# Minibinder substitutions against FlhF

The target was the flagellar biosynthesis regulator FlhF from Phyllobacteriaceae.

Target sequence: MLNFAYLDALEDDQSSARDSERQIYQKALDLINEAECGEASIGARSEAIHFNIRMWSFFMEDLARPDNACAAEFKAGFISVGIFVLKRLQAMRNDPKLDFTAVKEINETILAGLGRENENLS

Starting binder: LRDFLQSPISPEEARRLQDRAIETAQRILRESTDPEERALARRVIRKLRAARPENYNGRLFELAARLLINTDDPEAIKFALRTIGDIAEAALQ

The predicted pose of the binder on its target:
């Protein structure tokens, strides 16, 4: 389980923080893929749900800070994304028919953008 | 995360995603029986055709468009359609 001491270390250095964000999103996706695997262990789904709830809750708290530099309309749009993701994950706890497809797509889009930003030197 | 989310996408990528989002919304109108899905899809088509892709919040639009294109989940579809419509409406100002 990822603990708060690990997350605190991620915030100490902007360059390391971006690399660590990619690692967190990759971990979130790895857990989802393991839960969707045909030989998934008992509890793999619950583990993936819990990790993704913690990750998105952490991001939402960061976006909600009053000193956040993001433009208000942009911030509101991403807050609504986070609200959707968290509601979906909580519903998945109680309904095994609900799958990870939407959460996975959102996480993959963000992860791909983090990698693309590194390749863009301008 | 914040720097990524505020950065623009290229005009070519925005136009490509706009075309695919319109195409998907048109398929929803042909195939969906959910009145809310259909109403949201009609709105998206109308707003995207009136808006200029150069004026979009590019990363939020990319996220919502890719979600719409790649999911069958009715709640995700409705969320994506609503988000795209709001982005396009803001770009008409």
């Amino acid at each position: 389980m990822l603990n708060f001491a690990y997350l605190d270390a991620l915030e100490d250095d902007q360059s390391s923080a971006r690399d660590s964000e990619r690692q967190i999103y990759q971990k979130a996706l790895d857990l989802i893929n393991e839960a969707e695997c045909g030989e998934a262990s008992i509890g793999a789904r619950s583990e993936a749900i819990h990790f993704n709830i913690r990750m998105w809750s952490f991001f939402m708290e960061d976006l909600a800070r009053p000193d956040n530099a993001c433009a208000a309309e942009f911030k509101a749009g991403f807050i609504s994304v986070g609200i959707f993701v968290l509601k979906r994950l909580q519903a998945m706890r109680n309904d095994p028919k609900l799958d990870f497809t939407a959460v996975k797509e959102i996480n993959e889009t963000i992860l791909a953008g983090l990698g693309r930003e590194n390749e863009n030197l301008s | 995360l914040r720097d990524f989310l505020q950065s623009p996408i290229s005009p070519e990528e925005a136009r490509r995603l706009q075309d695919r989002a319109i195409e998907t919304a048109q398929r929803i109108l042909r195939e969906s029986t959910d009145p809310e899905e259909r109403a949201l899809a009609r709105r998206v088509i109308r707003k995207l055709r009136a808006a200029r892709p150069e004026n979009y919040n590019g990363r939020l639009f990319e996220l919502a468009a890719r979600l719409l294109i790649n999911t069958d989940d009715p709640e995700a579809i409705k969320f994506a359609l609503r988000t795209i419509g709001d982005i396009a409406e803001a770009a008409l100002q």

All structures and effects described here are unverified predictions from a structural model.

## The binder's fourth and fifth helices

The first design put tyrosine in place of Glu62, which touched target Thr109 and formed a salt bridge with Arg116, and phenylalanine in place of Leu67, which touched target Ala102. It ranked far lower than the starting binder, the initial reference. No reliable pose emerged, so lost charge pairing and crowding remained only possible causes.

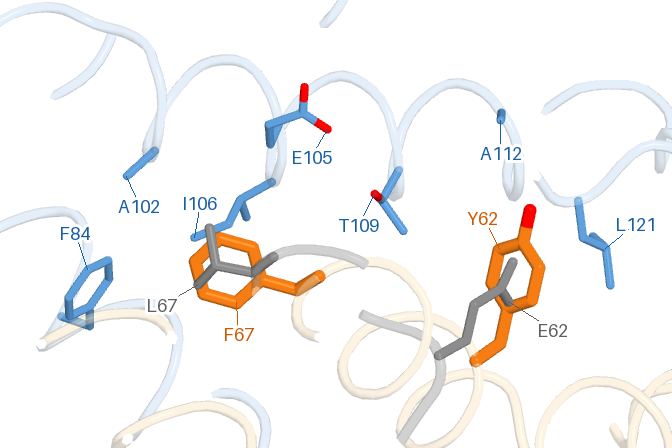
Substitutions Tyr62 and Phe67 near target Ala102, Ile106 and Thr109, with old side chains gray, new ones orange and target residues blue. In every panel, a dashed line is a polar contact in that particular model; the text counts only contacts that most of the models share.

Next came isoleucine in place of Leu63, which lay against target Phe78, Val81, Ile106, Thr109 and Ile110, and arginine in place of Thr83, which had no lasting contact. The predicted effect was positive, and this became the reference. Ile63 kept that patch except Phe78, while Arg83 reached target Ser80. Either the branched shape or the longer reach may have helped.

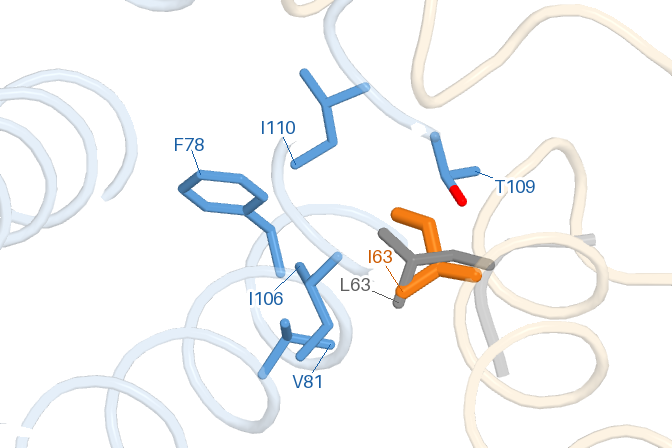
Isoleucine in place of Leu63, among target Phe78, Val81, Ile106, Thr109 and Ile110.

## Aromatic positions and the fourth helix

One design combined tyrosine in place of Phe4, a first-helix neighbor of target Ile110 and Gly113, with proline in place of Phe79, which covered target Ser80, Val81 and Phe84. It ranked much lower. Tyr4 added target Leu114 and a hydrogen bond to the Thr109 backbone, but Pro79 lost contact. Proline was the likelier culprit, since it removed a packing ring and tends to disrupt helices.

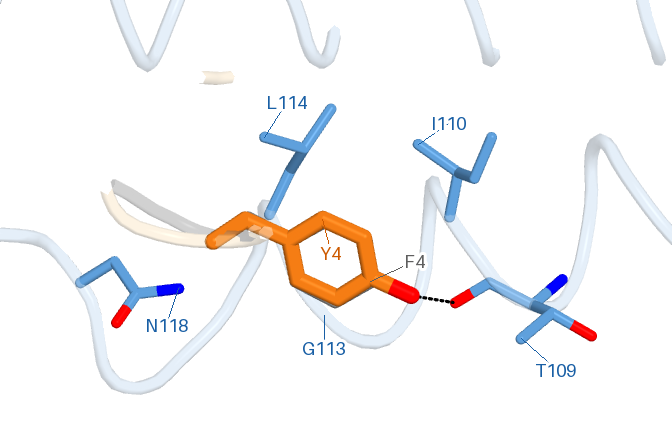
Tyrosine in place of Phe4, beside target Thr109, Ile110, Gly113 and Leu114.

Tyrosine in place of Leu67, now touching target Ala102 and Ile106, came with leucine in place of Arg83, the contact for target Ser80. The predicted effect was strongly negative. The model could not place the binder confidently. A ring at position 67 had again accompanied a drop, suggesting limited room, though neither design isolated it.

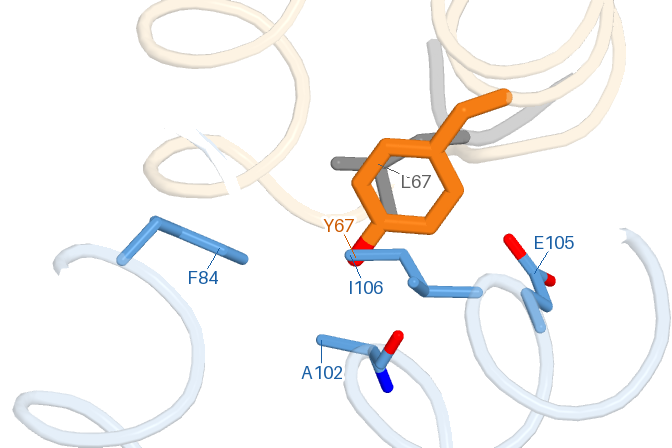
Tyrosine in place of Leu67, near target Phe84, Ala102 and Ile106.

Histidine in place of Phe4 and isoleucine in place of Leu67 altered the contacts with target Ile110 and Gly113, and with Ala102 and Ile106, respectively. This design ranked lower. His4 touched only target Leu114 and Ile67 only Ile106, while binder Ala76 left target Phe84. Poorer coverage of these nonpolar surfaces plausibly explained the decline.

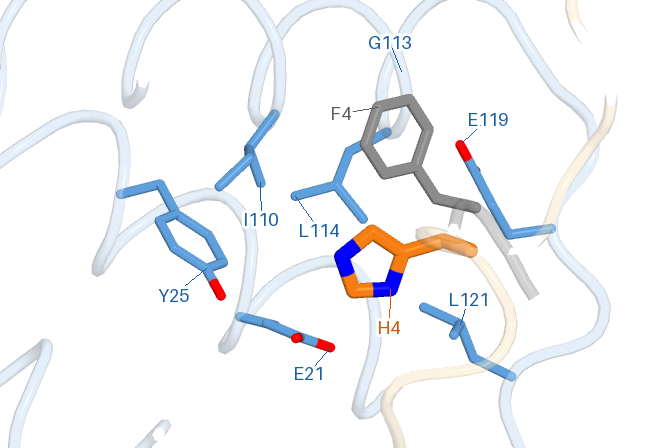
Histidine in place of Phe4, near target Ile110, Gly113 and Leu114.

## The N-terminus and the Phe74–Phe78 surface

Proline in place of Arg2, tyrosine in place of Phe4, asparagine in place of Gln18 and isoleucine in place of Leu60 were introduced together. Arg2 had touched target Cys70, Phe4 target Ile110 and Gly113, and Leu60 target Gly77, while Gln18 had no stable partner. The design ranked higher and became the reference. Pro2 met target Tyr25, and Asn18 remained unengaged. Tyr4 hydrogen-bonded to the backbone of target Thr109 and Ile110 and added Leu114 and Glu117. Ile60 spread across target Phe74, Gly77 and Phe78. Fuller packing probably helped, although no single substitution could be credited.

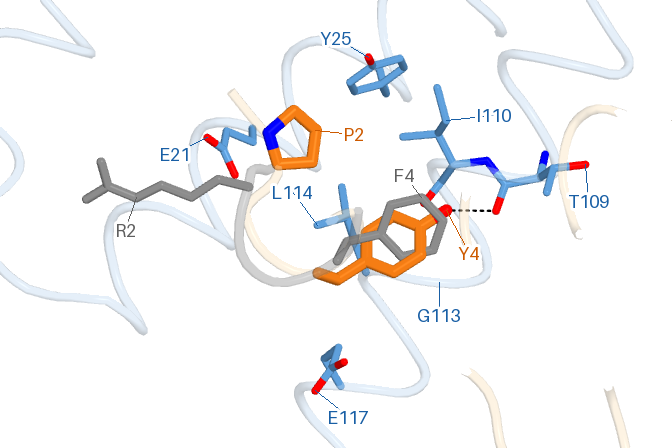
Substitutions Tyr4 and Pro2, with target Tyr25, Thr109, Ile110 and Leu114.

Threonine in place of Ile60, on that Phe74–Phe78 surface, was paired with glutamine in place of Arg83, which only grazed target Ser80. The ranking hardly moved, and the reference stayed. Thr60 retained only target Gly77, but Gln83 hydrogen-bonded to that residue's backbone, and binder Asn57 to target Glu73. Polar gains may have offset lost packing.

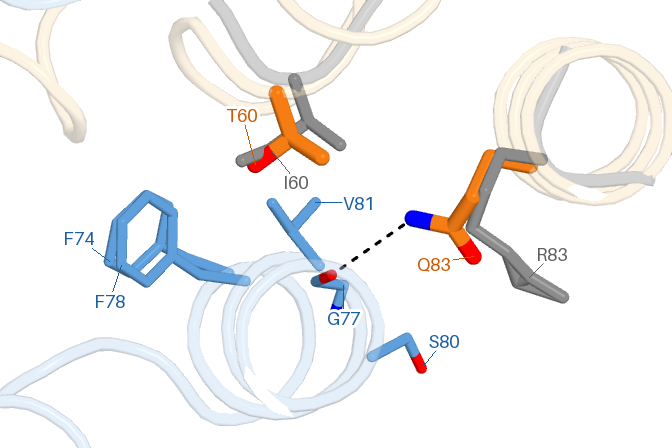
Substitutions Thr60 and Gln83, around target Phe74, Gly77, Phe78 and Ser80.

Tyrosine in place of Gln6, which rested on target Cys70 and Phe74, was tested alone. Its predicted effect was neutral, and it was not kept. The ring found the same partners, so extra bulk apparently added little.

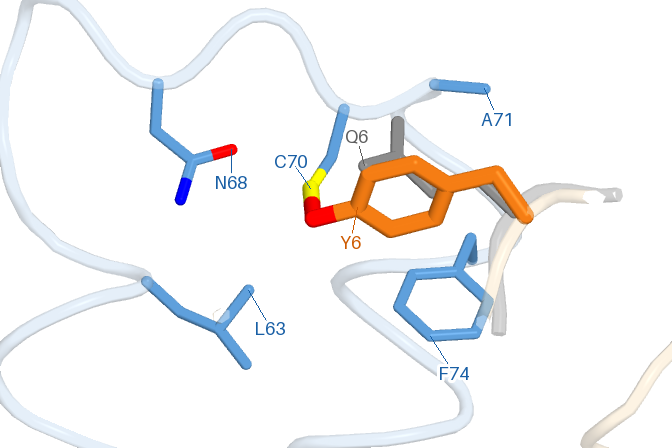
Tyrosine in place of Gln6, beside target Cys70, Ala71 and Phe74.

Another single substitution put asparagine in place of Pro2, the contact for target Tyr25. The predicted effect was positive, giving a new reference. Asn2 hydrogen-bonded to target Asn68 and touched Cys70. Binder Leu5 gained target Leu63 and binder Ile60 gained target Val81, though Tyr4 lost target Glu117 and its bond to Ile110. The short amide seemed well suited to securing the binder's first helix against this target loop.

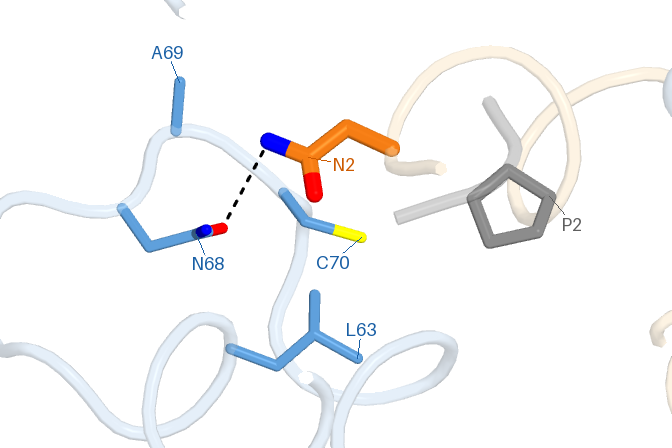
Asparagine in place of Pro2, near target Asn68 and Cys70, with the old binder laid onto the new pose.

With isoleucine in place of Leu5, which sat against target Leu63 and Phe78, the design ranked about level, leaving the reference unchanged. Ile5 added target Cys70 and Phe74, while binder Ile60 lost target Val81. Packing appeared to be redistributed rather than improved.

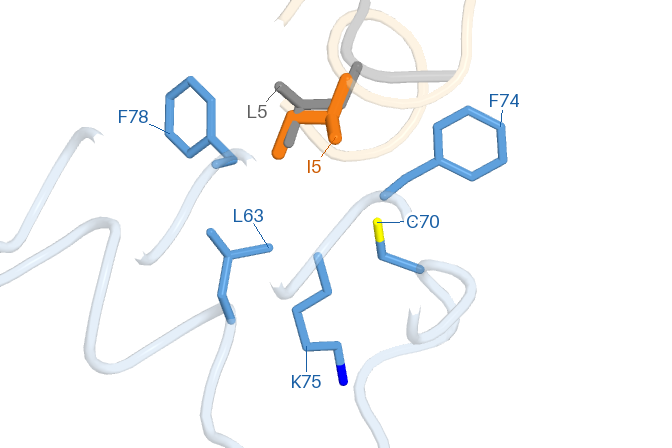
Isoleucine in place of Leu5, among target Leu63, Cys70, Phe74 and Phe78.

## The first helix and the flanks of the interface

Asparagine in place of Tyr4, which covered target Ile110, Gly113 and Leu114, accompanied tyrosine in place of Ala76, which faced target Phe84. The result ranked far lower. The pose shifted, and Asn4 hydrogen-bonded to target Arg18 and Glu21 instead. Tyr76 added target Ala102 and a hydrogen bond to Arg88. These bonds apparently could not replace the ring's packing, though bulk at position 76 may also have displaced the binder.

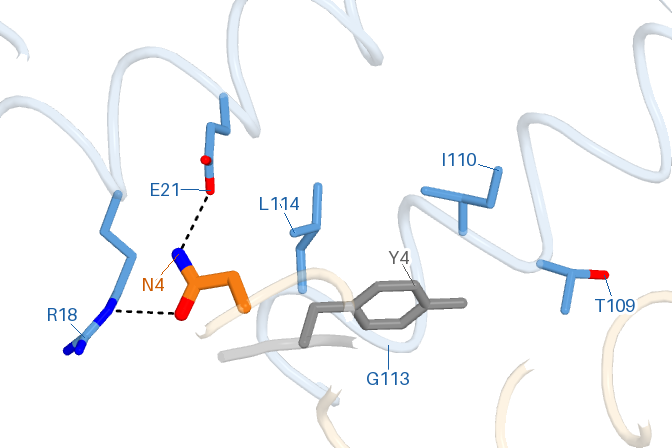
Asparagine in place of Tyr4, with target Arg18, Glu21, Ile110 and Leu114.

Isoleucine in place of Leu5, the contact for target Leu63 and Phe78, returned alongside methionine in place of Arg59, which lay near the like-charged target Arg116. The predicted effect was negligible, and neither was retained. Ile5 moved to target Cys70 and Phe74, and Met59 met Phe74 and Phe78, but binder Gln6 lost its contacts. That loss may have canceled any relief from repulsion.

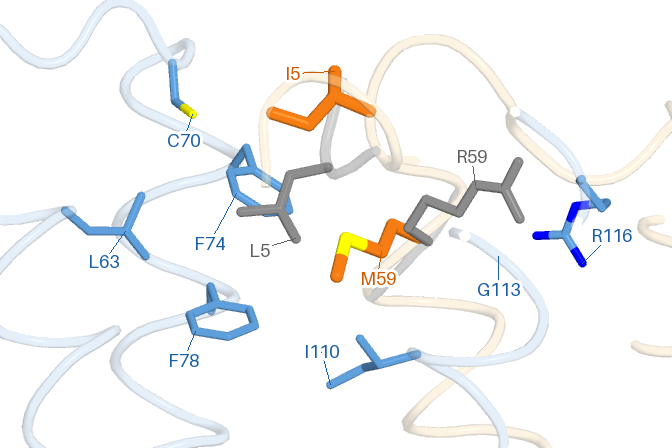
Substitutions Ile5 and Met59, near target Cys70, Phe74, Phe78 and Arg116.

The following design had asparagine in place of Leu1, glutamine in place of Asn2, glycine in place of Arg66 and leucine in place of Phe79. Leu1 had touched target Phe59 and Phe78, with a backbone hydrogen bond to Glu21. Asn2 had bonded to target Asn68, Arg66 had touched target Thr109, and Phe79 had covered target Ser80, Val81 and Phe84. A strongly negative effect was predicted. In a shifted pose, Asn1 disengaged, Gln2 kept only target Cys70, Gly66 merely brushed Glu105 and Leu79 kept only Phe84. The losses probably compounded, perhaps with glycine loosening the helix.

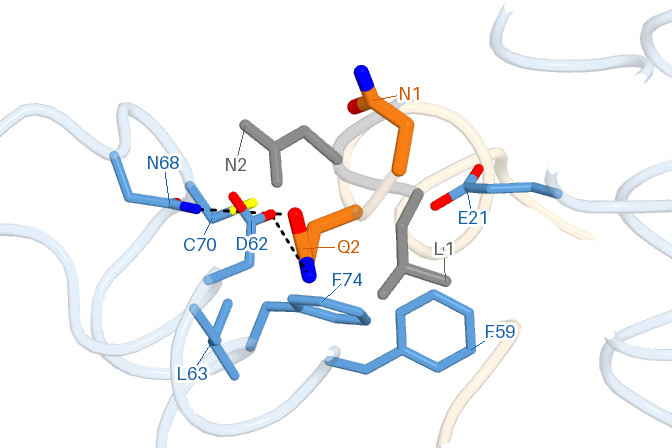
Substitutions Gln2 and Asn1, near target Glu21, Phe59, Asn68 and Cys70.

## The central patch and its polar rim

Glutamine in place of Asn2 and aspartate in place of Gln6 changed the hydrogen-bond partners of target Asn68 and the Ala71 backbone. With them came leucine in place of Ile63, on target Val81, Ile106, Thr109 and Ile110, and asparagine in place of Asp73, which paired with target Arg88. The design ranked much lower. Both hydrogen bonds and the salt bridge disappeared, and Leu63 lost target Val81. Since the starting binder had accommodated leucine there, the polar losses seemed the likelier cause.

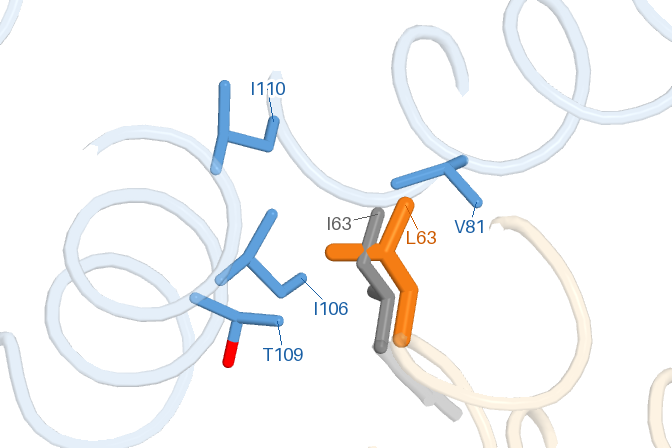
Leucine in place of Ile63, against target Val81, Ile106, Thr109 and Ile110.

Aspartate in place of Glu62, the partner of target Thr109 and Arg116, was combined with methionine in place of Ala76, next to target Phe84. The predicted effect was sharply negative. Asp62 kept Thr109 but lost the salt bridge, presumably being too short. Met76 added target Arg88 and Ala102, while binder Arg83 left target Ser80. Crowding at position 76 remained another possible cause.

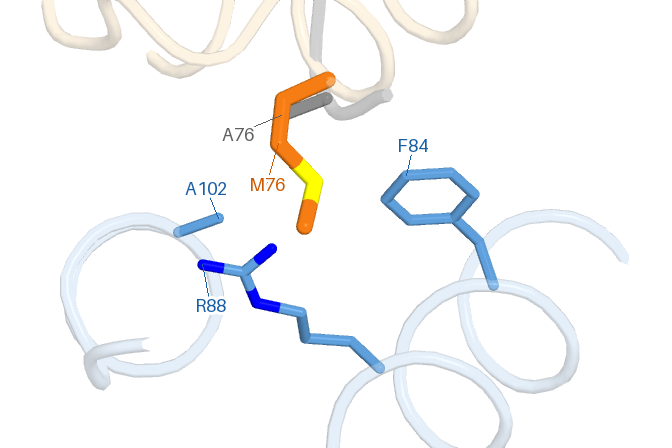
Methionine in place of Ala76, near target Phe84, Arg88 and Ala102.

Asparagine in place of Arg59, lysine in place of Ile63, tyrosine in place of Asp73 and leucine in place of Arg83 formed another design. The old residues had, respectively, neighbored target Arg116, filled the Val81–Ile110 patch, paired with Arg88 and hydrogen-bonded to Ser80. It ranked far below the reference. No dependable pose was found, although burying lysine's charge among nonpolar residues was a plausible liability.

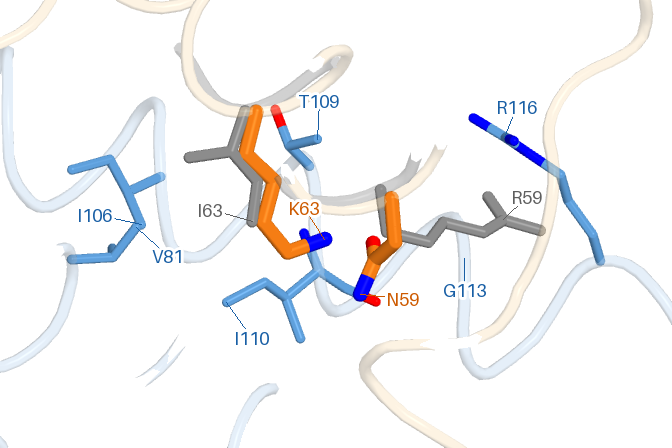
Substitutions Lys63 and Asn59 laid onto the earlier pose, near target Val81, Ile106, Ile110 and Arg116.

Valine in place of Leu1, threonine in place of Asp3, isoleucine in place of Glu62 and alanine in place of Leu67 were also combined. Leu1 had engaged target Glu21, Phe59 and Phe78, Asp3 had skimmed target Gln14, Glu62 had met target Thr109 and Arg116, and Leu67 target Ala102 and Ile106. Here the predicted effect was heavily negative. The binder moved, and none of the new residues held a contact, probably because packing and charge pairing were removed together.

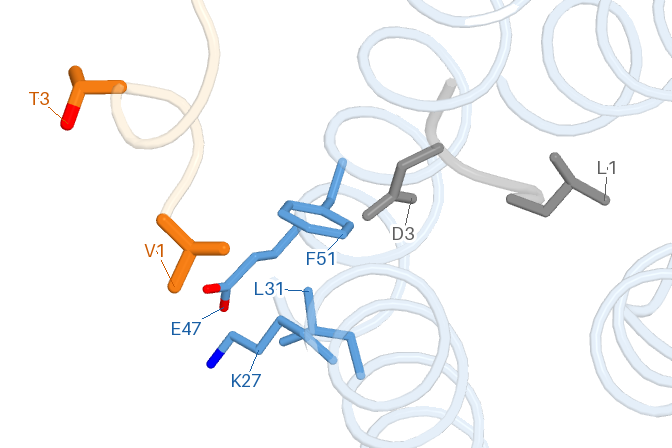
Substitutions Val1 and Thr3 near target Lys27, Leu31, Glu47 and Phe51, with the old binder laid onto the new pose.

## The interface as a whole

The best design was the reference that introduced Asn2, also carrying Tyr4, Asn18, Ile60, Ile63 and Arg83. It ranked far higher than the start, with a confidently predicted interface.

Final binder: LNDYLQSPISPEEARRLNDRAIETAQRILRESTDPEERALARRVIRKLRAARPENYNGRIFEIAARLLINTDDPEAIKFALRRIGDIAEAALQ

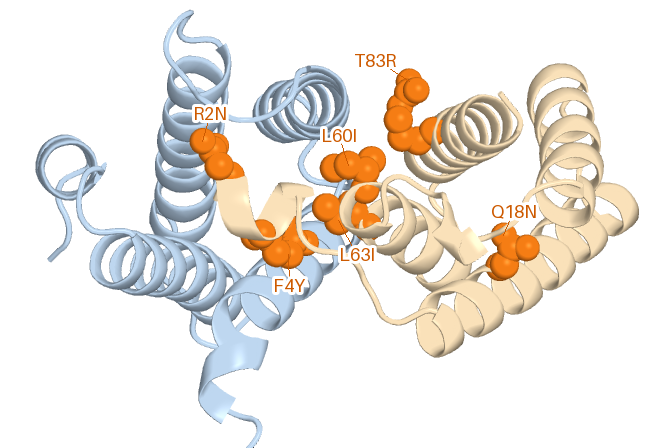
The final complex, with the target pale blue, the binder pale orange and side chains differing from the start as orange spheres.

The predictions favored nonpolar packing through binder Leu1, Leu5, Ile63, Leu67 and Phe79, with a large aromatic ring at position 4 against target Ile110, Gly113 and Leu114. Around this core, they favored asparagine at position 2 for target Asn68, glutamate at 62 for target Arg116 and aspartate at 73 for target Arg88. Positions 5, 6, 59, 60 and 83 tolerated some variation.

They argued against smaller polar residues at 1 and 4, charge at 63, rings at 67, bulk at 76, loss of the ring at 79 and broken salt bridges. These warnings came from combined substitutions, so each was less certain than the predicted benefit of Asn2, which was tested alone.